The binder covered a largely charged surface on orotate phosphoribosyltransferase from candidate division MSBL1, formed by the target's N-terminal helix, a nearby loop and helix, and a stretch near its C-terminus. All structures and binding effects here were computed, and only experiments could confirm them.

Target sequence: MNEKTRRDISLQLYRIEAIKFGKFTLTSGKSSPFYVDLRIVPSYPKLFEKITNLGTQIAKKEIGNIDQIAGVPTGGLPYATAISQNLSLPLIYVRKEAKSHGRKKAIEGKLRKENALIVDDTTTTGGSVKSAGESVKEEGATVENALVMVDREEGARENLREIDIKLHTCFTIHEILEYLNEYSDLSEKKYSRAMDYLEKKS

Starting minibinder, 83 residues: NDDYPNYEAIAEVAHEVQAEWLRQNGAENMPPKRQRFQRKGLVKWLAKNWDGGSYQELRRLAQQFLAEYGNEDDDDEDAFLRR

Computed backbone of the complex, before any changes:
């Protein structure tokens, strides 16, 4: 059931260049064979609806207790909003302090001392999800789960598990690559370079 | 209303029509890698040449590509992608 939907979404993410393959310089200065930017996806309403509906279905199937949605700014906010609406759950988000002399994070909205699902668009190491989870926990809520649309497989699942947060995903980058190699015009050369990169990082 | 032809439809038709072509030409034993190269070229060509019209037109375009290029004895991925 999810296979054809996941294939369609993967193909469309590639087609609109939300996921690109080639040679990219990351903010760290290191090279990557792929670039992931899901900030453009909300500009494609049909695709945005499909991926957020998939995220909603995963939340319902895999997570049994969600009282509120906590969005990770800024890229995660559209996704958190759509999923909050789909589930009819309260929405809050964690504001990032621009100049902070302490570790304080401000919560926007009314946070309840109940379970919160952290929602973000993409993740690499889980750092933003972890930071948002810590802020929400400091204000007395419980965080046991996070949901992202795409996991780039740079250690987020293990890192989040160390702080008792289970990561749920619509996709890993590996899964997207397999769909694209079978169903798109992604060159075998680009596919192989990306697969080699993922194997060396594991 | 997204602003591009239905790419999933292109991928699906490419698989279906290629499978039909392989059967009709006794080429079902074509190595999987070569089948992928041919299909990648077909997908790219369809994305360029189909205007988003009927499925029947999409299928006809796919058949046209394979009739013209499907029997080329070429294991080079770039040859198929340049079409």
């Amino acid at each position: 059931m999810n296979e054809k939907t996941r294939r369609d979404i993967s193909l469309q993410l590639y087609r609109i260049e939300a996921i690109k393959f080639g040679k990219f310089t990351l903010t760290s200065g290191k090279s990557s064979p792929f670039y992931v930017d899901l900030r453009i996806v909300p500009s494609y309403p049909k695709l945005f609806e499909k991926i957020t509906n998939l995220g909603t279905q995963i939340a319902k199937k895999e997570i049994g207790n969600i009282d509120q949605i906590a969005g990770v700014p800024t890229g995660g906010l559209p996704y958190a909003t759509a999923i909050s609406q789909n589930l009819s759950l309260p929405l809050i988000y964690v504001r990032k302090e621009a100049k902070s002399h302490g570790r304080k994070k401000a919560i926007e909205g009314k946070l309840r001392k109940e379970n919160a699902l952290i929602v973000d668009d993409t993740t690499t190491t889980g750092g933003s999800v972890k930071s948002a989870g810590e802020s929400v926990k400091e204000e007395g809520a419980t965080v046991e789960n996070a949901l992202v649309m795409v996991d780039r497989e740079e250690g987020a699942r293990e890192n989040l598990r160390e702080i008792d947060i289970k990561l749920h995903t619509c996709f890993t980058i590996h899964e997207i690559l397999e769909y694209l190699n079978e169903y798109s015009d992604l060159s075998e050369k680009k596919y192989s370079r990306a697969m080699d990169y993922l194997e060396k990082k594991s | 209303n997204d602003d591009y032809p239905n790419y999933e439809a292109i991928a699906e038709v490419a698989h279906e029509v290629q499978a039909e072509w392989l059967r009709q030409n006794g080429a079902e034993n074509m190595p999987p890698k070569r089948q992928r190269f041919q299909r990648k070229g077909l997908v790219k060509w369809l994305a360029k040449n189909w205007d988003g019209g009927s499925y029947q037109e999409l299928r006809r375009l796919a058949q046209q590509f394979l009739a013209e290029y499907g029997n080329e004895d070429d294991d080079d991925e770039d040859a198929f992608l340049r079409r």

The binder's first helix lay along the target's N-terminal helix and reached target Tyr183, while its second helix met target Asn181 through Glu188. Each mutant was compared with the parent, meaning the best design up to that point.

## Mutant 1: D2K/Y7E

D2K/Y7E ranked worse than the starting design. Binder Tyr7, in the first helix, had rested against target Leu11, Tyr14, Arg15 and Ser184. Glutamate formed a salt bridge with Arg15 but lost Tyr14 and Ser184. In the binder's N-terminal loop, Lys2 gave up most of Asp2's contact with target Tyr44 and Lys46. Either loss could have outweighed the new charge pair.

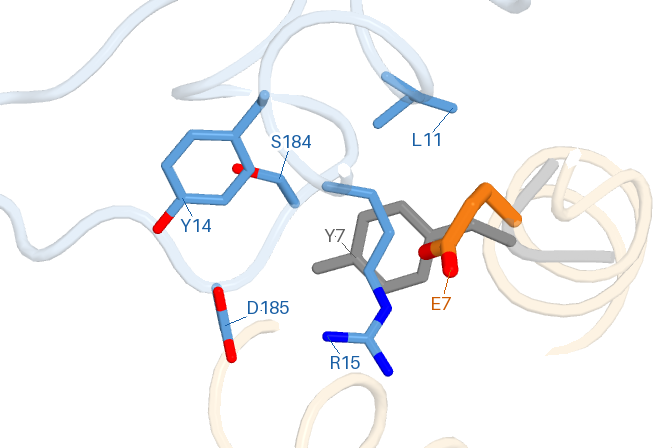
Y7E beside target Leu11, Tyr14, Arg15, Ser184 and Asp185, with the old side chain gray, the new one orange and target residues blue. Throughout, dashed lines are the polar contacts of just the one model drawn; the text follows the consensus of the predictions, so the two can differ.

## Mutant 2: A11G/K44H/L81F

Computed binding went down with A11G/K44H/L81F. Binder His44, in the second helix, added a hydrogen bond to target Asp185, and Phe81, in the fourth, settled against Asp185 and Ser187. Gly11 only grazed target Tyr183, where alanine had packed. Glycine's low helix propensity may have mattered, but the changes were not separated.

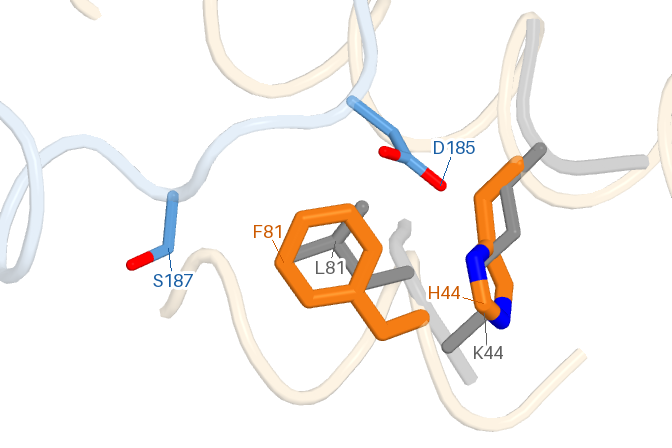
L81F and K44H near target Asp185 and Ser187.

## Mutant 3: Y4P/P5E

Y4P/P5E was predicted to be beneficial and became the parent. Binder Pro4 kept the tyrosine's contacts with target Gln12, Ile16 and Tyr44, though not Arg15. Glu5 reached target Lys46, and binder Tyr7 gained a hydrogen bond to target Asp185. Proline is well tolerated at the start of a helix, and an acid plausibly suited the neighboring lysine.

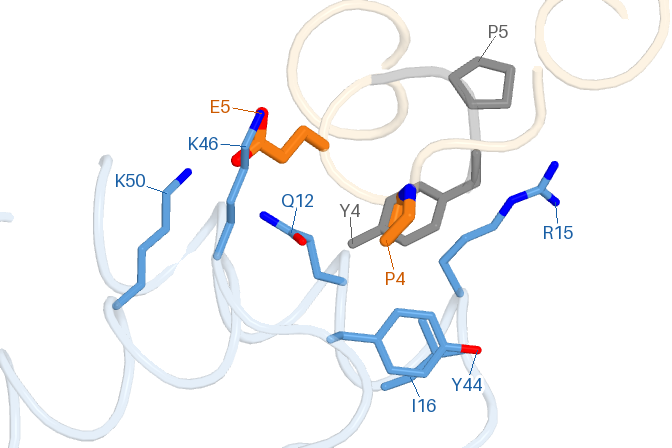
Y4P and P5E among target Gln12, Arg15, Ile16, Tyr44, Lys46 and Lys50, with the old binder laid onto the new pose.

## Mutant 4: Y7R/K40T

Y7R/K40T ranked far worse, and no reliable bound arrangement emerged. In the parent, binder Lys40 had hydrogen-bonded to target Asn181 and the Leu186 backbone, a reach threonine would probably lack. Arginine at position 7 also replaced a well-connected ring with a positive charge near target Arg15.

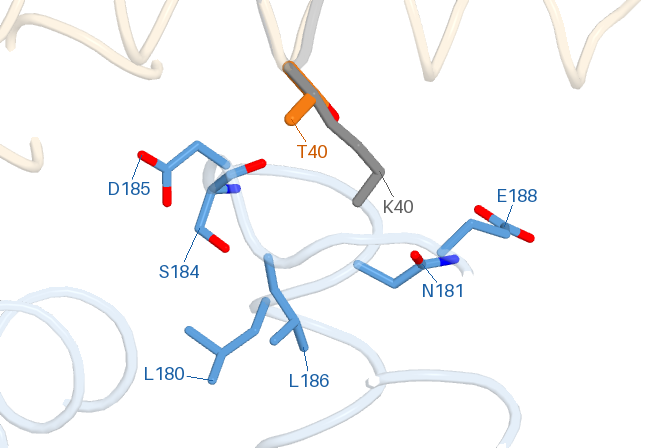
K40T laid onto the parent's pose, near target Leu180, Asn181, Ser184, Asp185, Leu186 and Glu188.

## Mutant 5: P4Y/E5V/H15D

P4Y/E5V/H15D was expected to be a much weaker binder. The pose shifted, with binder Tyr4 hydrogen-bonding to target Asp8 and Lys50, and Val5 lying against Arg15. Binder Asp15 paired with target Arg7 but lost histidine's hold on Glu182. Meanwhile, binder Tyr7 left target Tyr14 and Ser184, so the new polar contacts apparently did not repay the displacement.

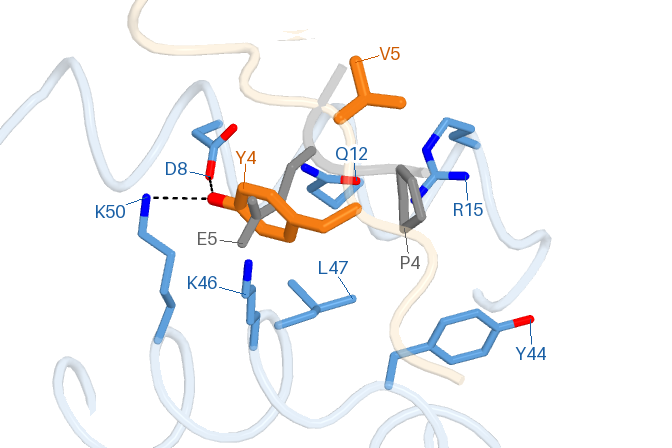
P4Y and E5V with target Asp8, Gln12, Arg15, Tyr44, Lys46, Leu47 and Lys50.

## Mutant 6: P4Y/E5G/F37E

By the score, P4Y/E5G/F37E was far inferior. Binder Tyr4 recovered its original contacts, but Gly5 lost target Lys46, and binder Tyr7 lost target Tyr14 and a hydrogen bond to Asp185. In the second helix, Glu37 hardly met target Glu188, which phenylalanine had covered, perhaps because the two acids repelled each other.

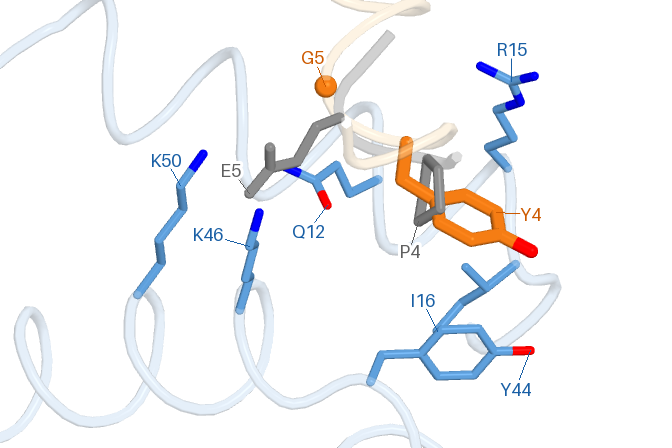
P4Y and E5G near target Gln12, Arg15, Ile16, Tyr44, Lys46 and Lys50.

## Mutant 7: D2Y/H15Q

D2Y/H15Q was predicted to be deleterious. Binder Tyr2 gained contact with target Tyr44. Gln15 preserved histidine's hydrogen bond to the target Glu182 backbone and its contact with Tyr183, losing only the packing against Glu182. These small differences did not clearly explain the drop.

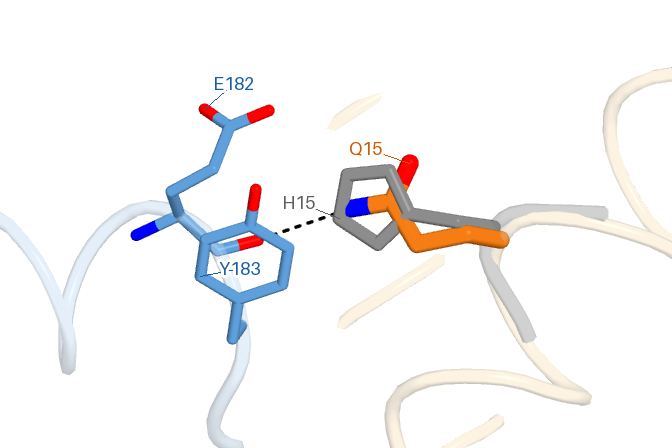
H15Q beside target Glu182 and Tyr183.

## Mutant 8: D2N/Y7A/R39Y

With D2N/Y7A/R39Y, computed binding fell. Binder Asn2 stayed peripheral, while Ala7 kept only target Leu11 from the tyrosine's broad footprint. Binder Tyr39 leaned on target Tyr183 but surrendered arginine's salt bridge and hydrogen bond to Glu182. Weakening both helices' attachments probably accounted for the result.

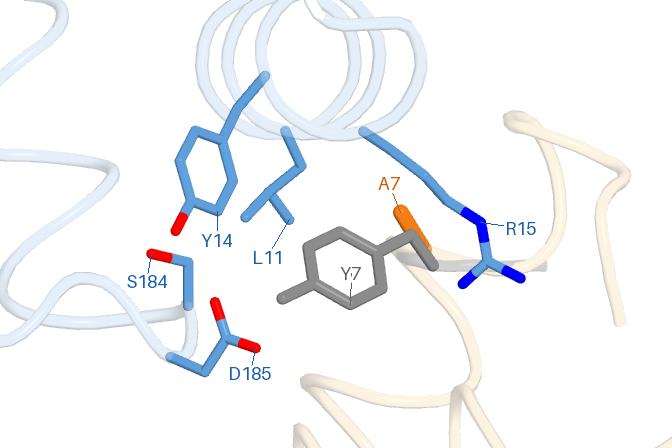
Y7A facing target Leu11, Tyr14, Arg15, Ser184 and Asp185.

## Mutant 9: E12R/R36A/V43I

E12R/R36A/V43I ranked much worse. Binder Glu12 had formed a salt bridge with target Lys4, and binder Arg36 another with target Glu188. Neither replacement made lasting contact. Binder Ile43 sat on target Ser184 just as valine had, making the lost charge pairs the likelier cause.

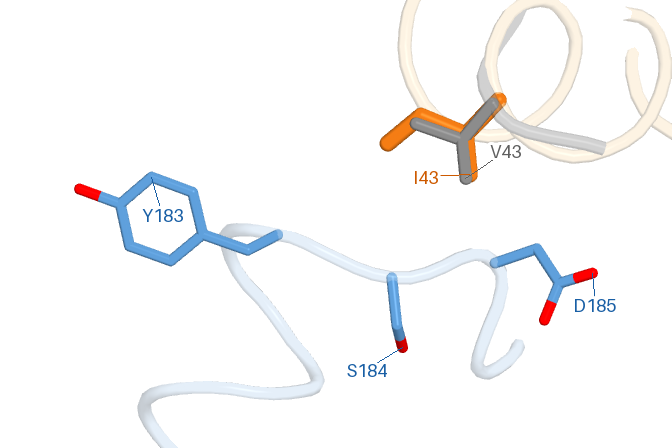
V43I beside target Tyr183, Ser184 and Asp185.

## Mutant 10: A11M/E12Y/R36Q

A11M/E12Y/R36Q was predicted to be strongly deleterious, and its placement on the target was uncertain. It removed the same charges at binder positions 12 and 36. Methionine may also have crowded target Tyr183, where the small Ala11 had fitted.

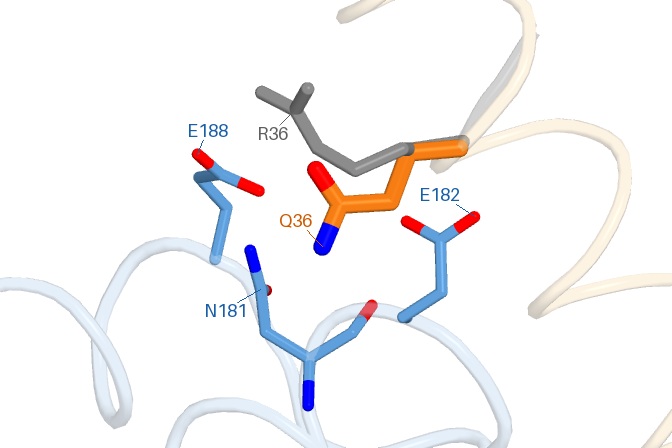
R36Q laid onto the parent's pose, near target Asn181, Glu182 and Glu188.

## Mutant 11: D2V/N6Q/E8A

D2V/N6Q/E8A was expected to be a stronger binder and replaced the parent. Binder Glu8 had paired with target Arg7 but also sat close to the like-charged Asp8. Alanine removed that likely repulsion and packed against target Leu11, while binder Glu12 switched from target Lys4 to Arg7. Val2 made a backbone hydrogen bond to target Arg15, and position 6 remained out of contact. Charge relief was a plausible contributor, though never tested alone.

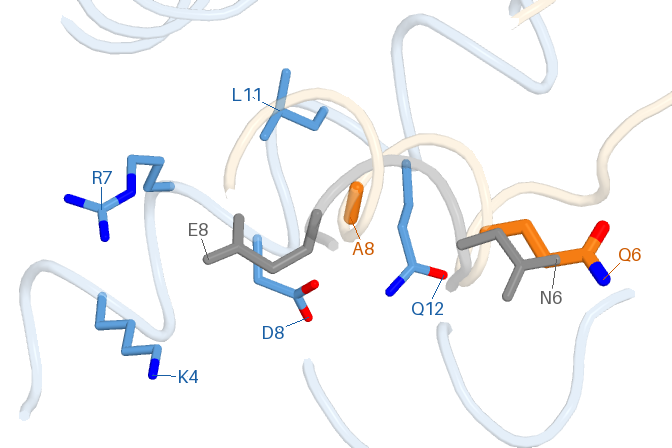
E8A and N6Q near target Lys4, Arg7, Asp8, Leu11 and Gln12.

## Mutant 12: F37I/K44H/L81F

F37I/K44H/L81F was predicted to be neutral, so the parent stayed. Binder Ile37 took over phenylalanine's contact with target Glu188. His44 again hydrogen-bonded to target Asp185, and Phe81 again lay against Asp185 and Ser187. For a second time, these added contacts came with no net gain.

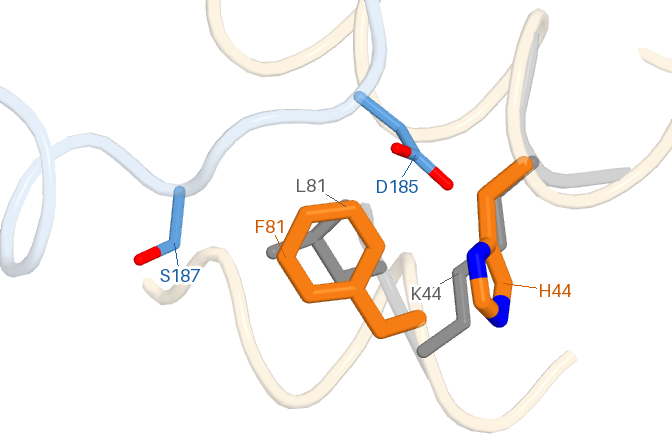
L81F and K44H beside target Asp185 and Ser187.

## Mutant 13: E5P/H15L/W45Y

Computed binding dropped sharply for E5P/H15L/W45Y. In this parent, binder Glu5 had formed salt bridges with target Lys46 and Lys50, which proline traded for a backbone hydrogen bond to Arg15. Binder Leu15 still touched target Tyr183 but could not replace histidine's hydrogen bond to Glu182. Position 45 stayed off the interface. The lost polar contacts were the likeliest cost.

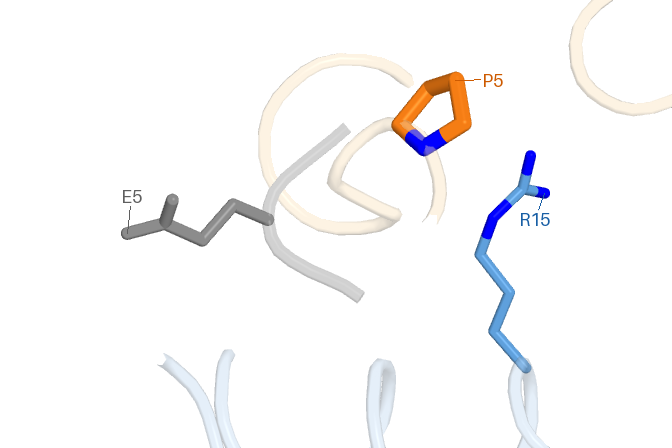
E5P near target Arg15, with the old binder laid onto the new pose.

## Mutant 14: P4L/A11V/E77A

P4L/A11V/E77A scored as markedly inferior. Binder Leu4 added target Leu47 to proline's contacts, Val11 kept target Leu11 and Tyr183, and Ala77, in the fourth helix, let go of Ser187 and Glu188. Binder Tyr7 lost target Tyr14 and Ser184, suggesting that extra bulk on either side had unseated it.

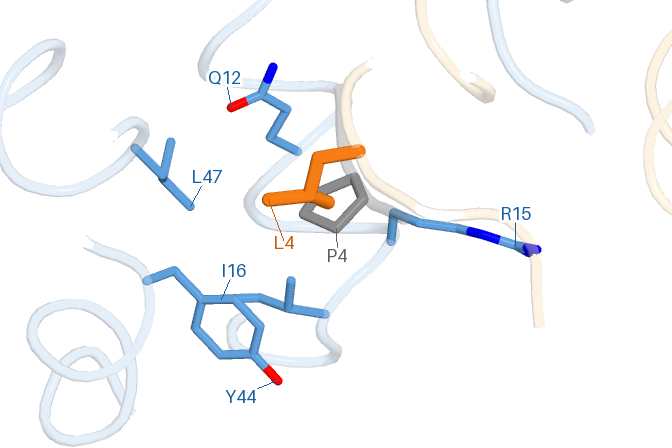
P4L among target Gln12, Arg15, Ile16, Tyr44 and Leu47.

## Mutant 15: A11G/E77K/L81Q

A11G/E77K/L81Q ranked better and was kept. Neither Lys77 nor Gln81 held steady contact, so binder position 77 again released target Ser187 and Glu188. Gly11 only brushed target Leu11 and Tyr183, while binder Ala8 gained target Asp8 and binder Glu12 reached Tyr183. Removing an acid near Glu188 may have helped, but the contacts left the gain largely unexplained, and A11G had also appeared in a poorer mutant.

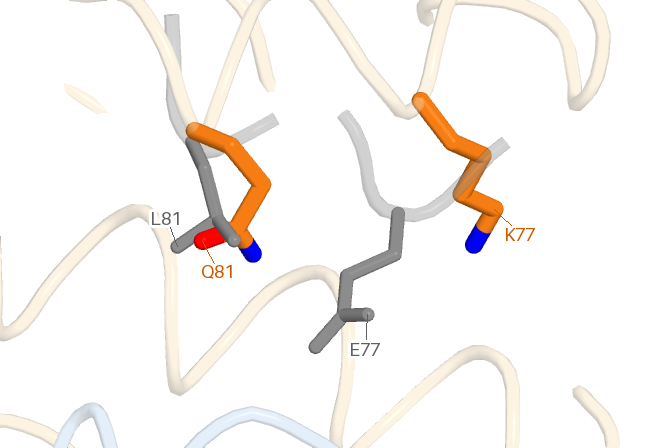
E77K and L81Q, with the old binder laid onto the new pose and no target residue close enough to draw.

## What the predictions favored

The best design carried D2V/Y4P/P5E/N6Q/E8A/A11G/E77K/L81Q. It ranked far better than the start, with a confidently predicted interface.

Final sequence: NVDPEQYAAIGEVAHEVQAEWLRQNGAENMPPKRQRFQRKGLVKWLAKNWDGGSYQELRRLAQQFLAEYGNEDDDDKDAFQRR

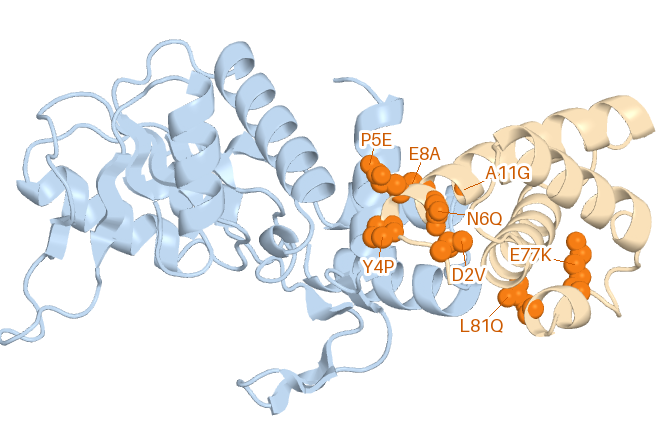
The whole final complex, with the target pale blue, the binder pale orange and side chains that differ from the start as orange spheres.

Changes always came in groups, so these preferences are inferences. On the binder's first helix, the predictions favored Tyr7 spanning target Leu11, Tyr14, Arg15 and Ser184 while hydrogen-bonding to Asp185. Around it they favored compact residues: proline at 4, alanine at 8, and glycine or alanine at 11. Binder Glu5 matched target Lys46 and Lys50, Glu12 matched Arg7, and His15 rested on Tyr183.

On the second helix, they favored long, basic side chains, with binder Arg36 facing target Glu188, Arg39 facing Glu182, and Lys40 bonding to Asn181 and the Leu186 backbone. Direct contact from binder positions 77 and 81 appeared dispensable.

The predictions argued against replacing Tyr7 or His15, adding bulk at 4 or 11, removing the matched charges, and placing acids beside target Asp8 or Glu188.